# Replacements at the interface between a nanobody and a Thermocrinis UPF0102 protein

The target was the UPF0102 protein SAMN05444391_1363 from Thermocrinis, and the binder was a 114-residue nanobody (VHH). All structures and effects on binding were computed, and none was measured.

Target sequence: MSTSKKGRLFEELAVRYLESLGYRILCRNYHCRYSEIDIVAQDGSCLVFVEVKGSNTSCDPLEKVDKRKVQRLLACAEMFLQNHPADECRVDIIVVHKGRLSHIKGVELF

Starting nanobody: QVQLVETGGGLVQPGGSLRLSCTASGFIFSIGARTWYRQAPGKQRELVAVIGVFIPNINYTDSVRGRFTISRDNTKNMVYLQMNSLKPEDTAVYYCNVKGTKSWGQGTQVTVSS

Residues are numbered sequentially along each chain, without an antibody numbering scheme, and every replacement was made in the nanobody. The site on the target comprised a helical face from Gln71 to Gln82, a loop from Pro85 to Glu88, a strand from Cys89 to Val91, and the loop residues Tyr34 and Phe110. Initially, the nanobody's CDR1 lay mainly against the strand, CDR2 against the helix and CDR3 against the intervening loop. Each design was compared with the best so far, called the working design.

(1) The first design had alanine in place of Gly32, arginine in place of Lys99 and serine in place of Lys102, and was predicted to bind far worse than the starting nanobody. Gly32 and Lys99 had only grazed the target's helix, while Lys102 had rested on its Pro85 and made a backbone hydrogen bond to its Asp87. No reliable pose emerged, and these contacts did not explain why.

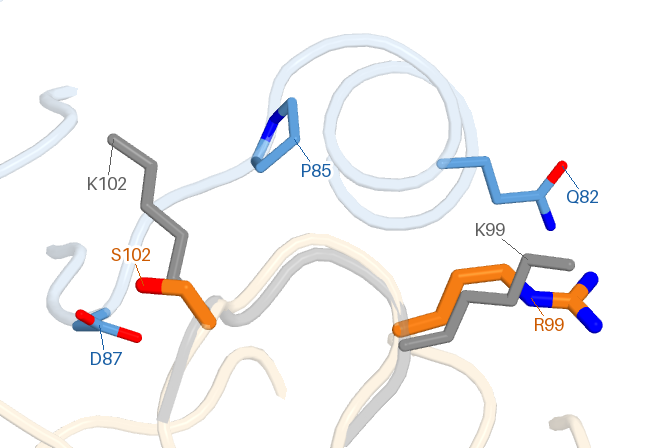
Arg99 and Ser102 overlaid on the earlier pose near Gln82, Pro85 and Asp87, with old side chains gray, new ones orange and target residues blue. Throughout, dashed lines are the polar contacts of just the one model drawn; the text counts only contacts that most of the models share.

(2) With serine in place of Phe29, alanine in place of Val53 and tryptophan in place of Phe54, the nanobody was a far better predicted binder. Position 29 made no steady contact before or after, and positions 53 and 54 kept their backbone hydrogen bonds to the target's Glu78. Trp54 met the same target residues as phenylalanine (Gln71, Leu74, Ala75 and Phe110), and its larger ring may have covered them more fully, although its contribution was not isolated. Elsewhere, Ile28 gained contact with the target's Glu88, and Ser103 lost its backbone bond to Asp87. This became the working design.

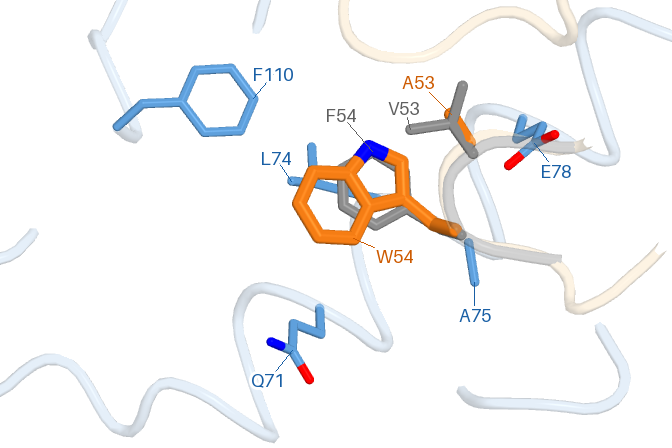
Trp54 and Ala53 with the target's Gln71, Leu74, Ala75, Glu78 and Phe110.

(3) Proline in place of Ser30, with glutamine in place of Pro56, appeared to leave predicted affinity much lower. Ser30 had lain against the target's Phe110, and Pro56 had brushed its Tyr34. The variant could not be placed with confidence; adding one proline and removing another may have reshaped both loops.

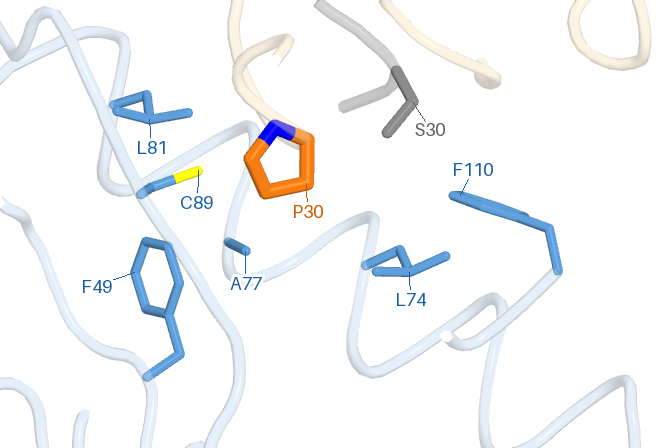
Pro30 overlaid on the earlier pose near the target's Leu74, Leu81 and Phe110.

(4) A design with histidine in place of Gly52, tryptophan in place of Ile55 and aspartate in place of Pro56 was computed to bind far worse. Ile55 had sat among the target's Tyr34, Ala75, Glu78 and Met79, whereas the other two residues made marginal contacts. No dependable pose was found, perhaps because tryptophan was too bulky for that space.

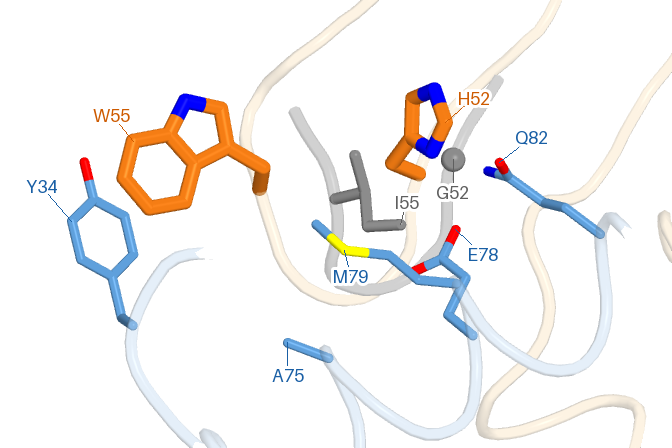
Trp55 and His52 with the target's Tyr34, Ala75, Glu78 and Met79.

(5) The variant with asparagine in place of Gly32 and serine in place of Ile55 was a much poorer predicted binder than the working design. Gly32 had hardly reached the target's Glu78. The pose became uncertain, plausibly because a small, polar serine could not replace the hydrophobic contact of isoleucine with the target's Tyr34 and Met79.

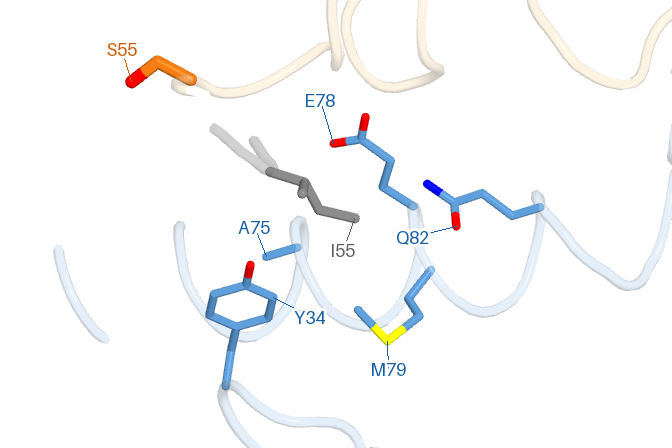
Ser55 overlaid on the earlier pose near the target's Tyr34, Glu78 and Met79.

(6) Leucine in place of Gly52 and threonine in place of Gly100 seemed to lower modelled affinity sharply. Leu52 pressed on the target's Glu78, which glycine had only skimmed. The backbone-to-backbone hydrogen bond from Gly100 to the target's Ala86 gave way to one from the threonine side chain, and Lys102 lost its bond to Asp87. The added contact may not have compensated for a disturbed CDR3 backbone.

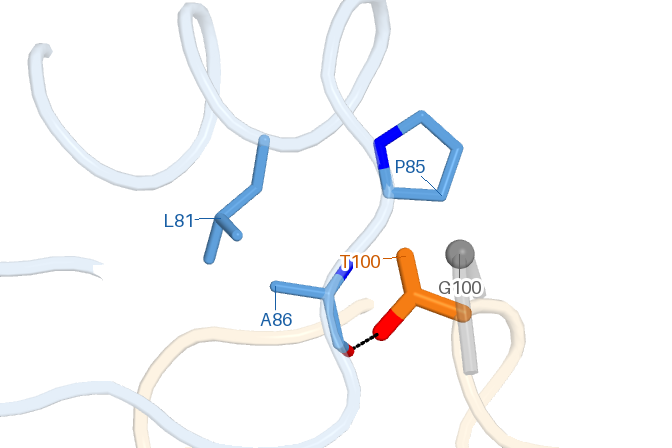
Thr100 with the target's Leu81, Pro85 and Ala86.

(7) With methionine in place of Phe27 and histidine in place of Ile31, the nanobody was predicted to bind far less well. Phe27 had covered the target's Cys89, Arg90, Val91 and Phe110, and Ile31 had met its Leu74 and Cys89. No convincing pose remained. Either losing the flat ring or adding a polar one could have spoiled this largely nonpolar patch.

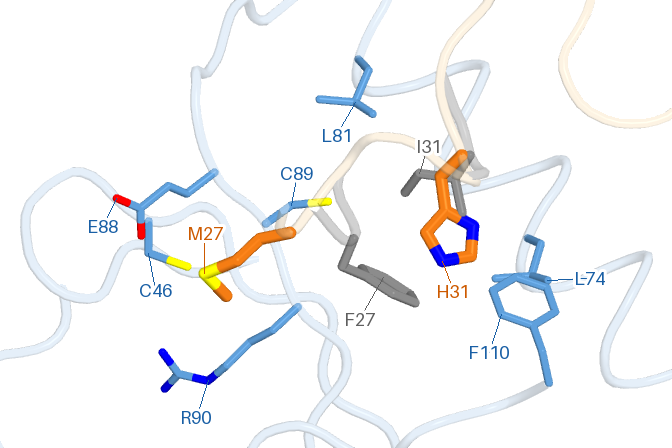
His31 and Met27 overlaid on the earlier pose near the target's Leu74, Cys89, Arg90 and Phe110.

(8) Arginine in place of Ala53 and phenylalanine in place of Trp54 gave a worse predicted binder than the working design. Both backbone bonds to the target's Glu78 survived, but position 54 no longer reached Gln71. Ile31 shifted from the target's Leu74 to Phe110, and Lys99 gained contact with Gln82. The result was consistent with a preference for the larger ring, although arginine may have contributed.

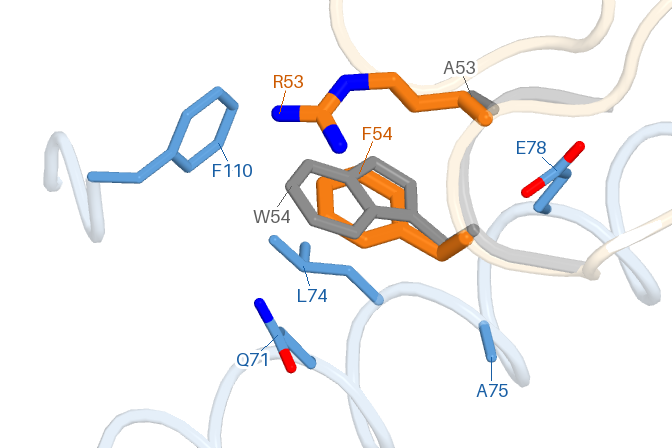
Phe54 and Arg53 with the target's Gln71, Leu74, Ala75, Glu78 and Phe110.

(9) Alanine in place of Gly32, with serine in place of Lys102, appeared to raise predicted affinity. Ala32 lightly touched the target's Leu81 as well as Glu78. Ser102 kept the backbone bond to the target's Asp87 and added one from its side chain, a plausible source of the gain, since a hydroxyl pairs well with a carboxylate. Both replacements entered the working design.

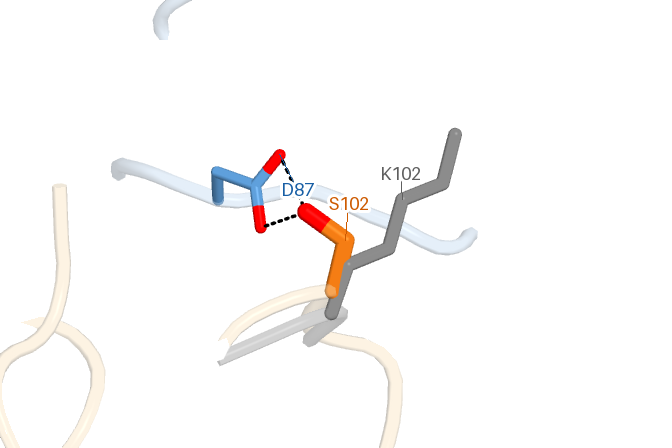
Ser102 with the target's Asp87.

(10) The design with leucine in place of Ile28 and aspartate in place of Ser103 was expected to bind far worse. Ile28 had nestled against the target's Leu81 and its stretch from Ala86 to Cys89, while Ser103 had just grazed Asp87. The pose was unresolved, and either altered branching at position 28 or repulsion between the aspartates could have been responsible.

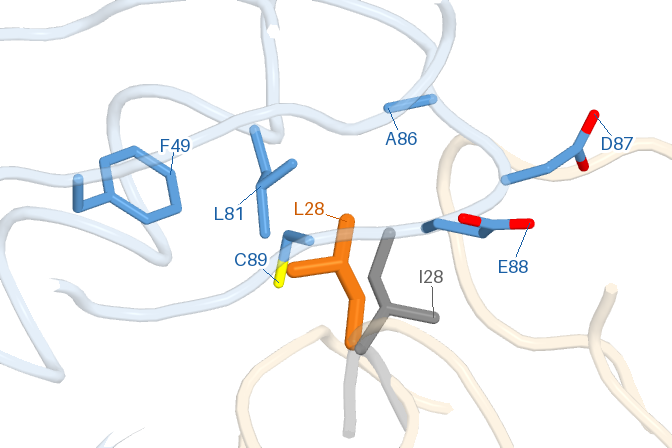
Leu28 overlaid on the earlier pose near the target's Leu81 and Ala86 to Cys89.

(11) With methionine in place of Ile28 and histidine in place of Gly52, the nanobody was a far weaker predicted binder. Met28 retained the partners of isoleucine, and His52 and the backbone of Ala33 formed new hydrogen bonds to the target's Glu78, though Ile55 lost contact with Ala75. These contacts did not readily explain so large a decline.

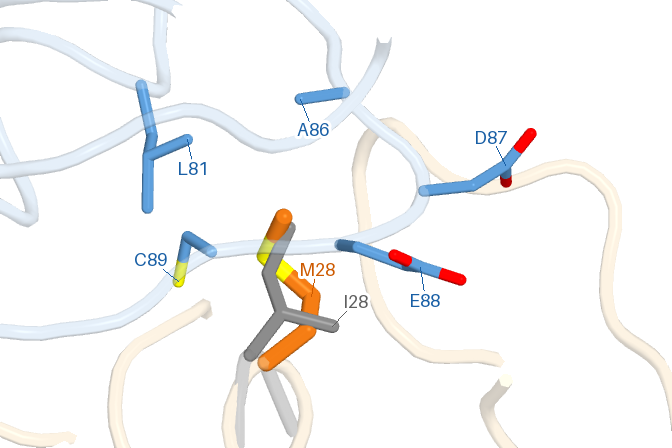
Met28 with the target's Leu81 and Ala86 to Cys89.

(12) Leucine in place of Ile28, alanine in place of Ser30 and lysine in place of Ile55 left computed affinity much lower. The original residues had engaged the target's loop around Asp87, its Phe110 and its helix, respectively. No trustworthy pose resulted. A charge beside the target's Tyr34 and Met79 may have been costly, but Leu28 was again a suspect.

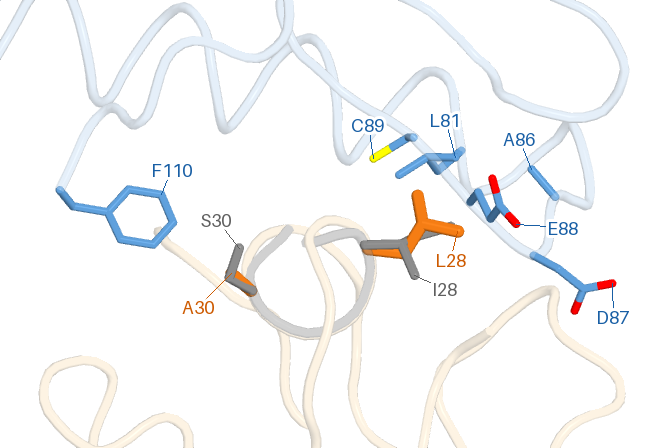
Leu28 and Ala30 overlaid on the earlier pose near the target's Leu81, Asp87, Cys89 and Phe110.

(13) A design with leucine in place of Ile28 and glutamate in place of Ser103 was predicted to bind far worse. As in design 10, it had no reliable pose and combined a reshaped hydrophobic contact with an acid near the target's Asp87, so the two possible causes remained entangled.

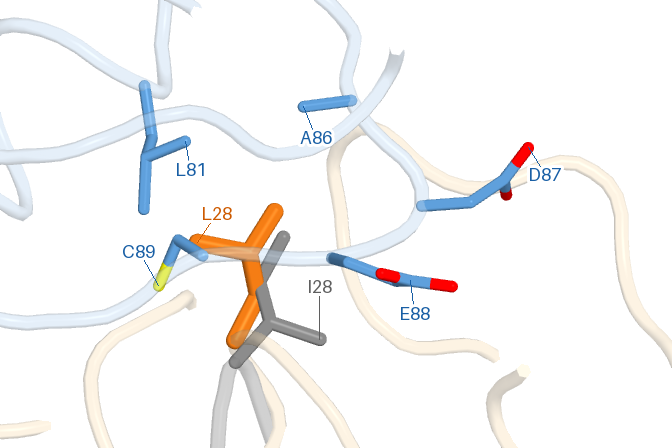
Leu28 overlaid on the earlier pose near the target's Leu81, Asp87 and Cys89.

(14) Arginine in place of both Ile55 and Ser103 produced a far poorer modelled binder. Its placement was uncertain, even though position 103 now offered a charge complementary to the target's Asp87. Losing the compact nonpolar side chain against the target's Tyr34 and Met79 seemed the likelier cause.

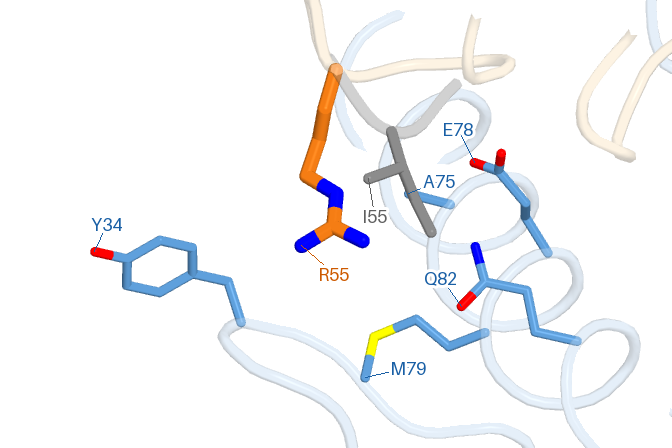
Arg55 with the target's Tyr34, Ala75, Glu78 and Met79.

(15) Valine in place of Ile31, with arginine in place of Lys99, seemed to leave predicted affinity higher. Ile31 had by then lain against the target's Leu74, Ala77, Glu78 and Leu81; the shorter valine met Ala77, Leu81 and Cys89, perhaps fitting more comfortably. Arg99 brushed the target's Gln82, where lysine had made no steady contact. This became the working design. It contained all the replacements of design 1, suggesting that their effect depended on the surrounding sequence.

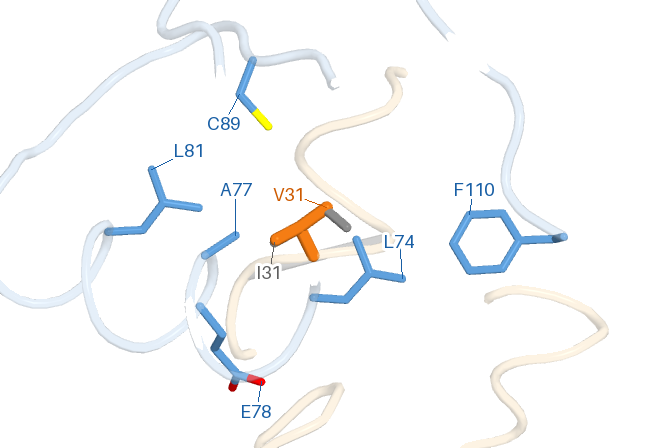
Val31 with the target's Leu74, Ala77, Glu78, Leu81 and Cys89.

(16) With tyrosine in place of Phe27, phenylalanine in place of Trp54 and glutamate in place of Ser103, the nanobody was computed to bind far worse. No credible pose was obtained. A hydroxyl against the target's strand, a smaller ring on its helix and an acid near its Asp87 were all possible causes.

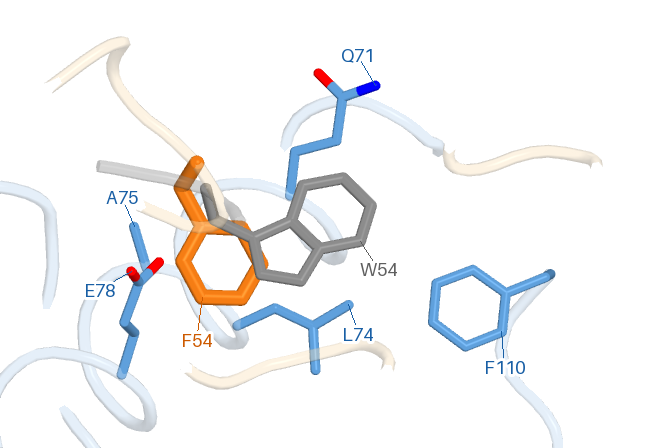
Phe54 overlaid on the earlier pose near the target's Gln71, Leu74, Ala75 and Phe110.

(17) The variant with histidine in place of Ala53, tyrosine in place of Trp54 and tyrosine in place of Thr101 was a much worse predicted binder. Ala53 and Trp54 had bonded to the target's Glu78, and Thr101 had rested on its Asp87. The pose was indeterminate, possibly reflecting crowding at positions 53 and 101 or loss of the broad tryptophan ring.

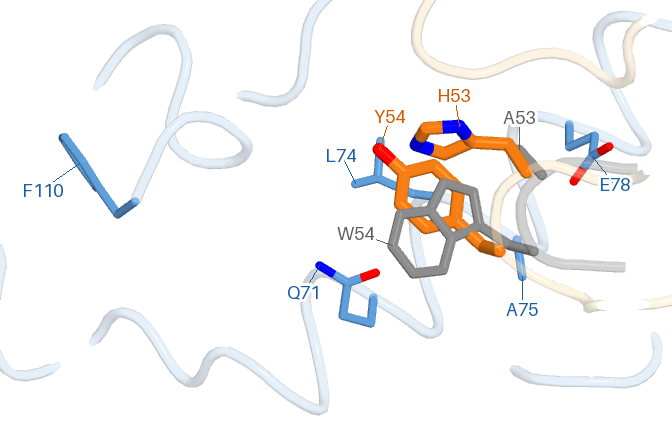
Tyr54 and His53 with the target's Gln71, Leu74, Glu78 and Phe110.

(18) Serine in place of Gly52 and leucine in place of Ile55 appeared to leave predicted affinity about where it was. Leu55 preserved the contacts of isoleucine, suggesting that a similar aliphatic side chain sufficed. Ser52 added a hydrogen bond to the target's Glu78, which Val31 now also touched, while Pro56 lost contact with Tyr34. The working design was retained.

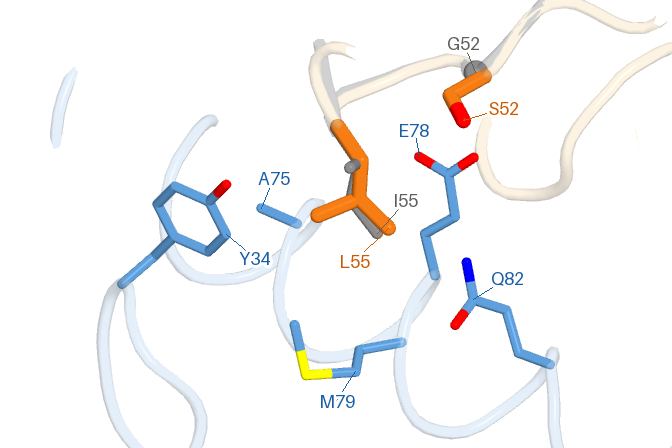
Leu55 and Ser52 with the target's Tyr34, Ala75, Glu78 and Met79.

(19) A design with tryptophan in place of Phe27, proline in place of Val31 and arginine in place of Gly100 was predicted to bind far worse. Phe27 and Val31 had flanked the target's Cys89, and Gly100 had skimmed its Pro85 and Ala86. No secure pose was found; added bulk or a constrained CDR1 backbone may have prevented the loops from seating.

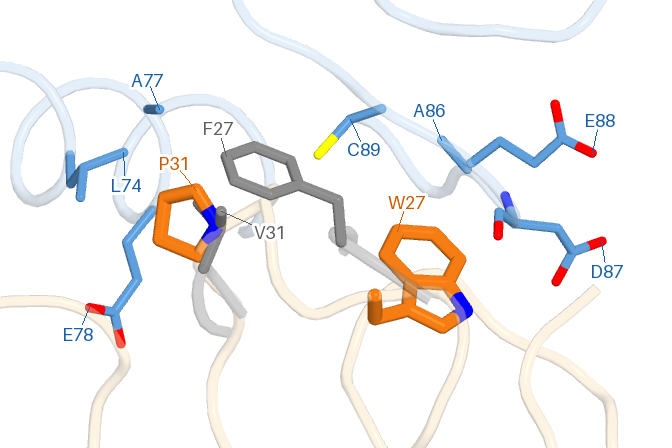
Pro31 and Trp27 overlaid on the earlier pose near the target's Ala77, Glu88 and Cys89.

The best overall was design 15, which had a confidently modelled interface and was predicted to bind far better than the starting nanobody. It carried Ser29, Ala53 and Trp54 from design 2, Ala32 and Ser102 from design 9, and its own Val31 and Arg99.

Final sequence: QVQLVETGGGLVQPGGSLRLSCTASGFISSVAARTWYRQAPGKQRELVAVIGAWIPNINYTDSVRGRFTISRDNTKNMVYLQMNSLKPEDTAVYYCNVRGTSSWGQGTQVTVSS

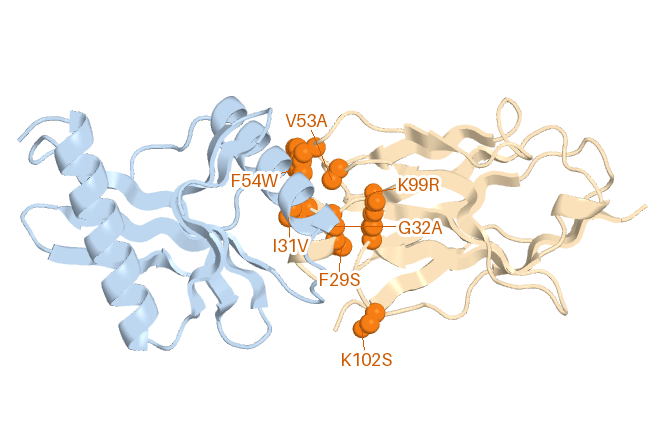
The final complex, with the target pale blue, the nanobody pale orange and side chains differing from the start as orange spheres.

Because replacements were always combined, preferences at single positions remained inferences. The predictions favored a hydrophobic CDR1, with Phe27 on the target's strand and Phe110, Ile28 against its Leu81 and adjoining loop, and a compact valine at position 31. In CDR2 they favored a small residue at 53, tryptophan at 54 and isoleucine or leucine at 55, with all three backbones bonding to the target's Glu78. In CDR3 they favored serine at 102, bonding to the target's Asp87 through both backbone and side chain.

The predictions disfavored designs that replaced Phe27, Ile28, Trp54 or Gly100, introduced proline into CDR1, enlarged position 52 beyond serine, put a polar, charged or bulky residue at 55, or placed a charge at 103. Overall, they favored closely fitting nonpolar side chains around an undisturbed set of hydrogen bonds to the target's Glu78 and Asp87.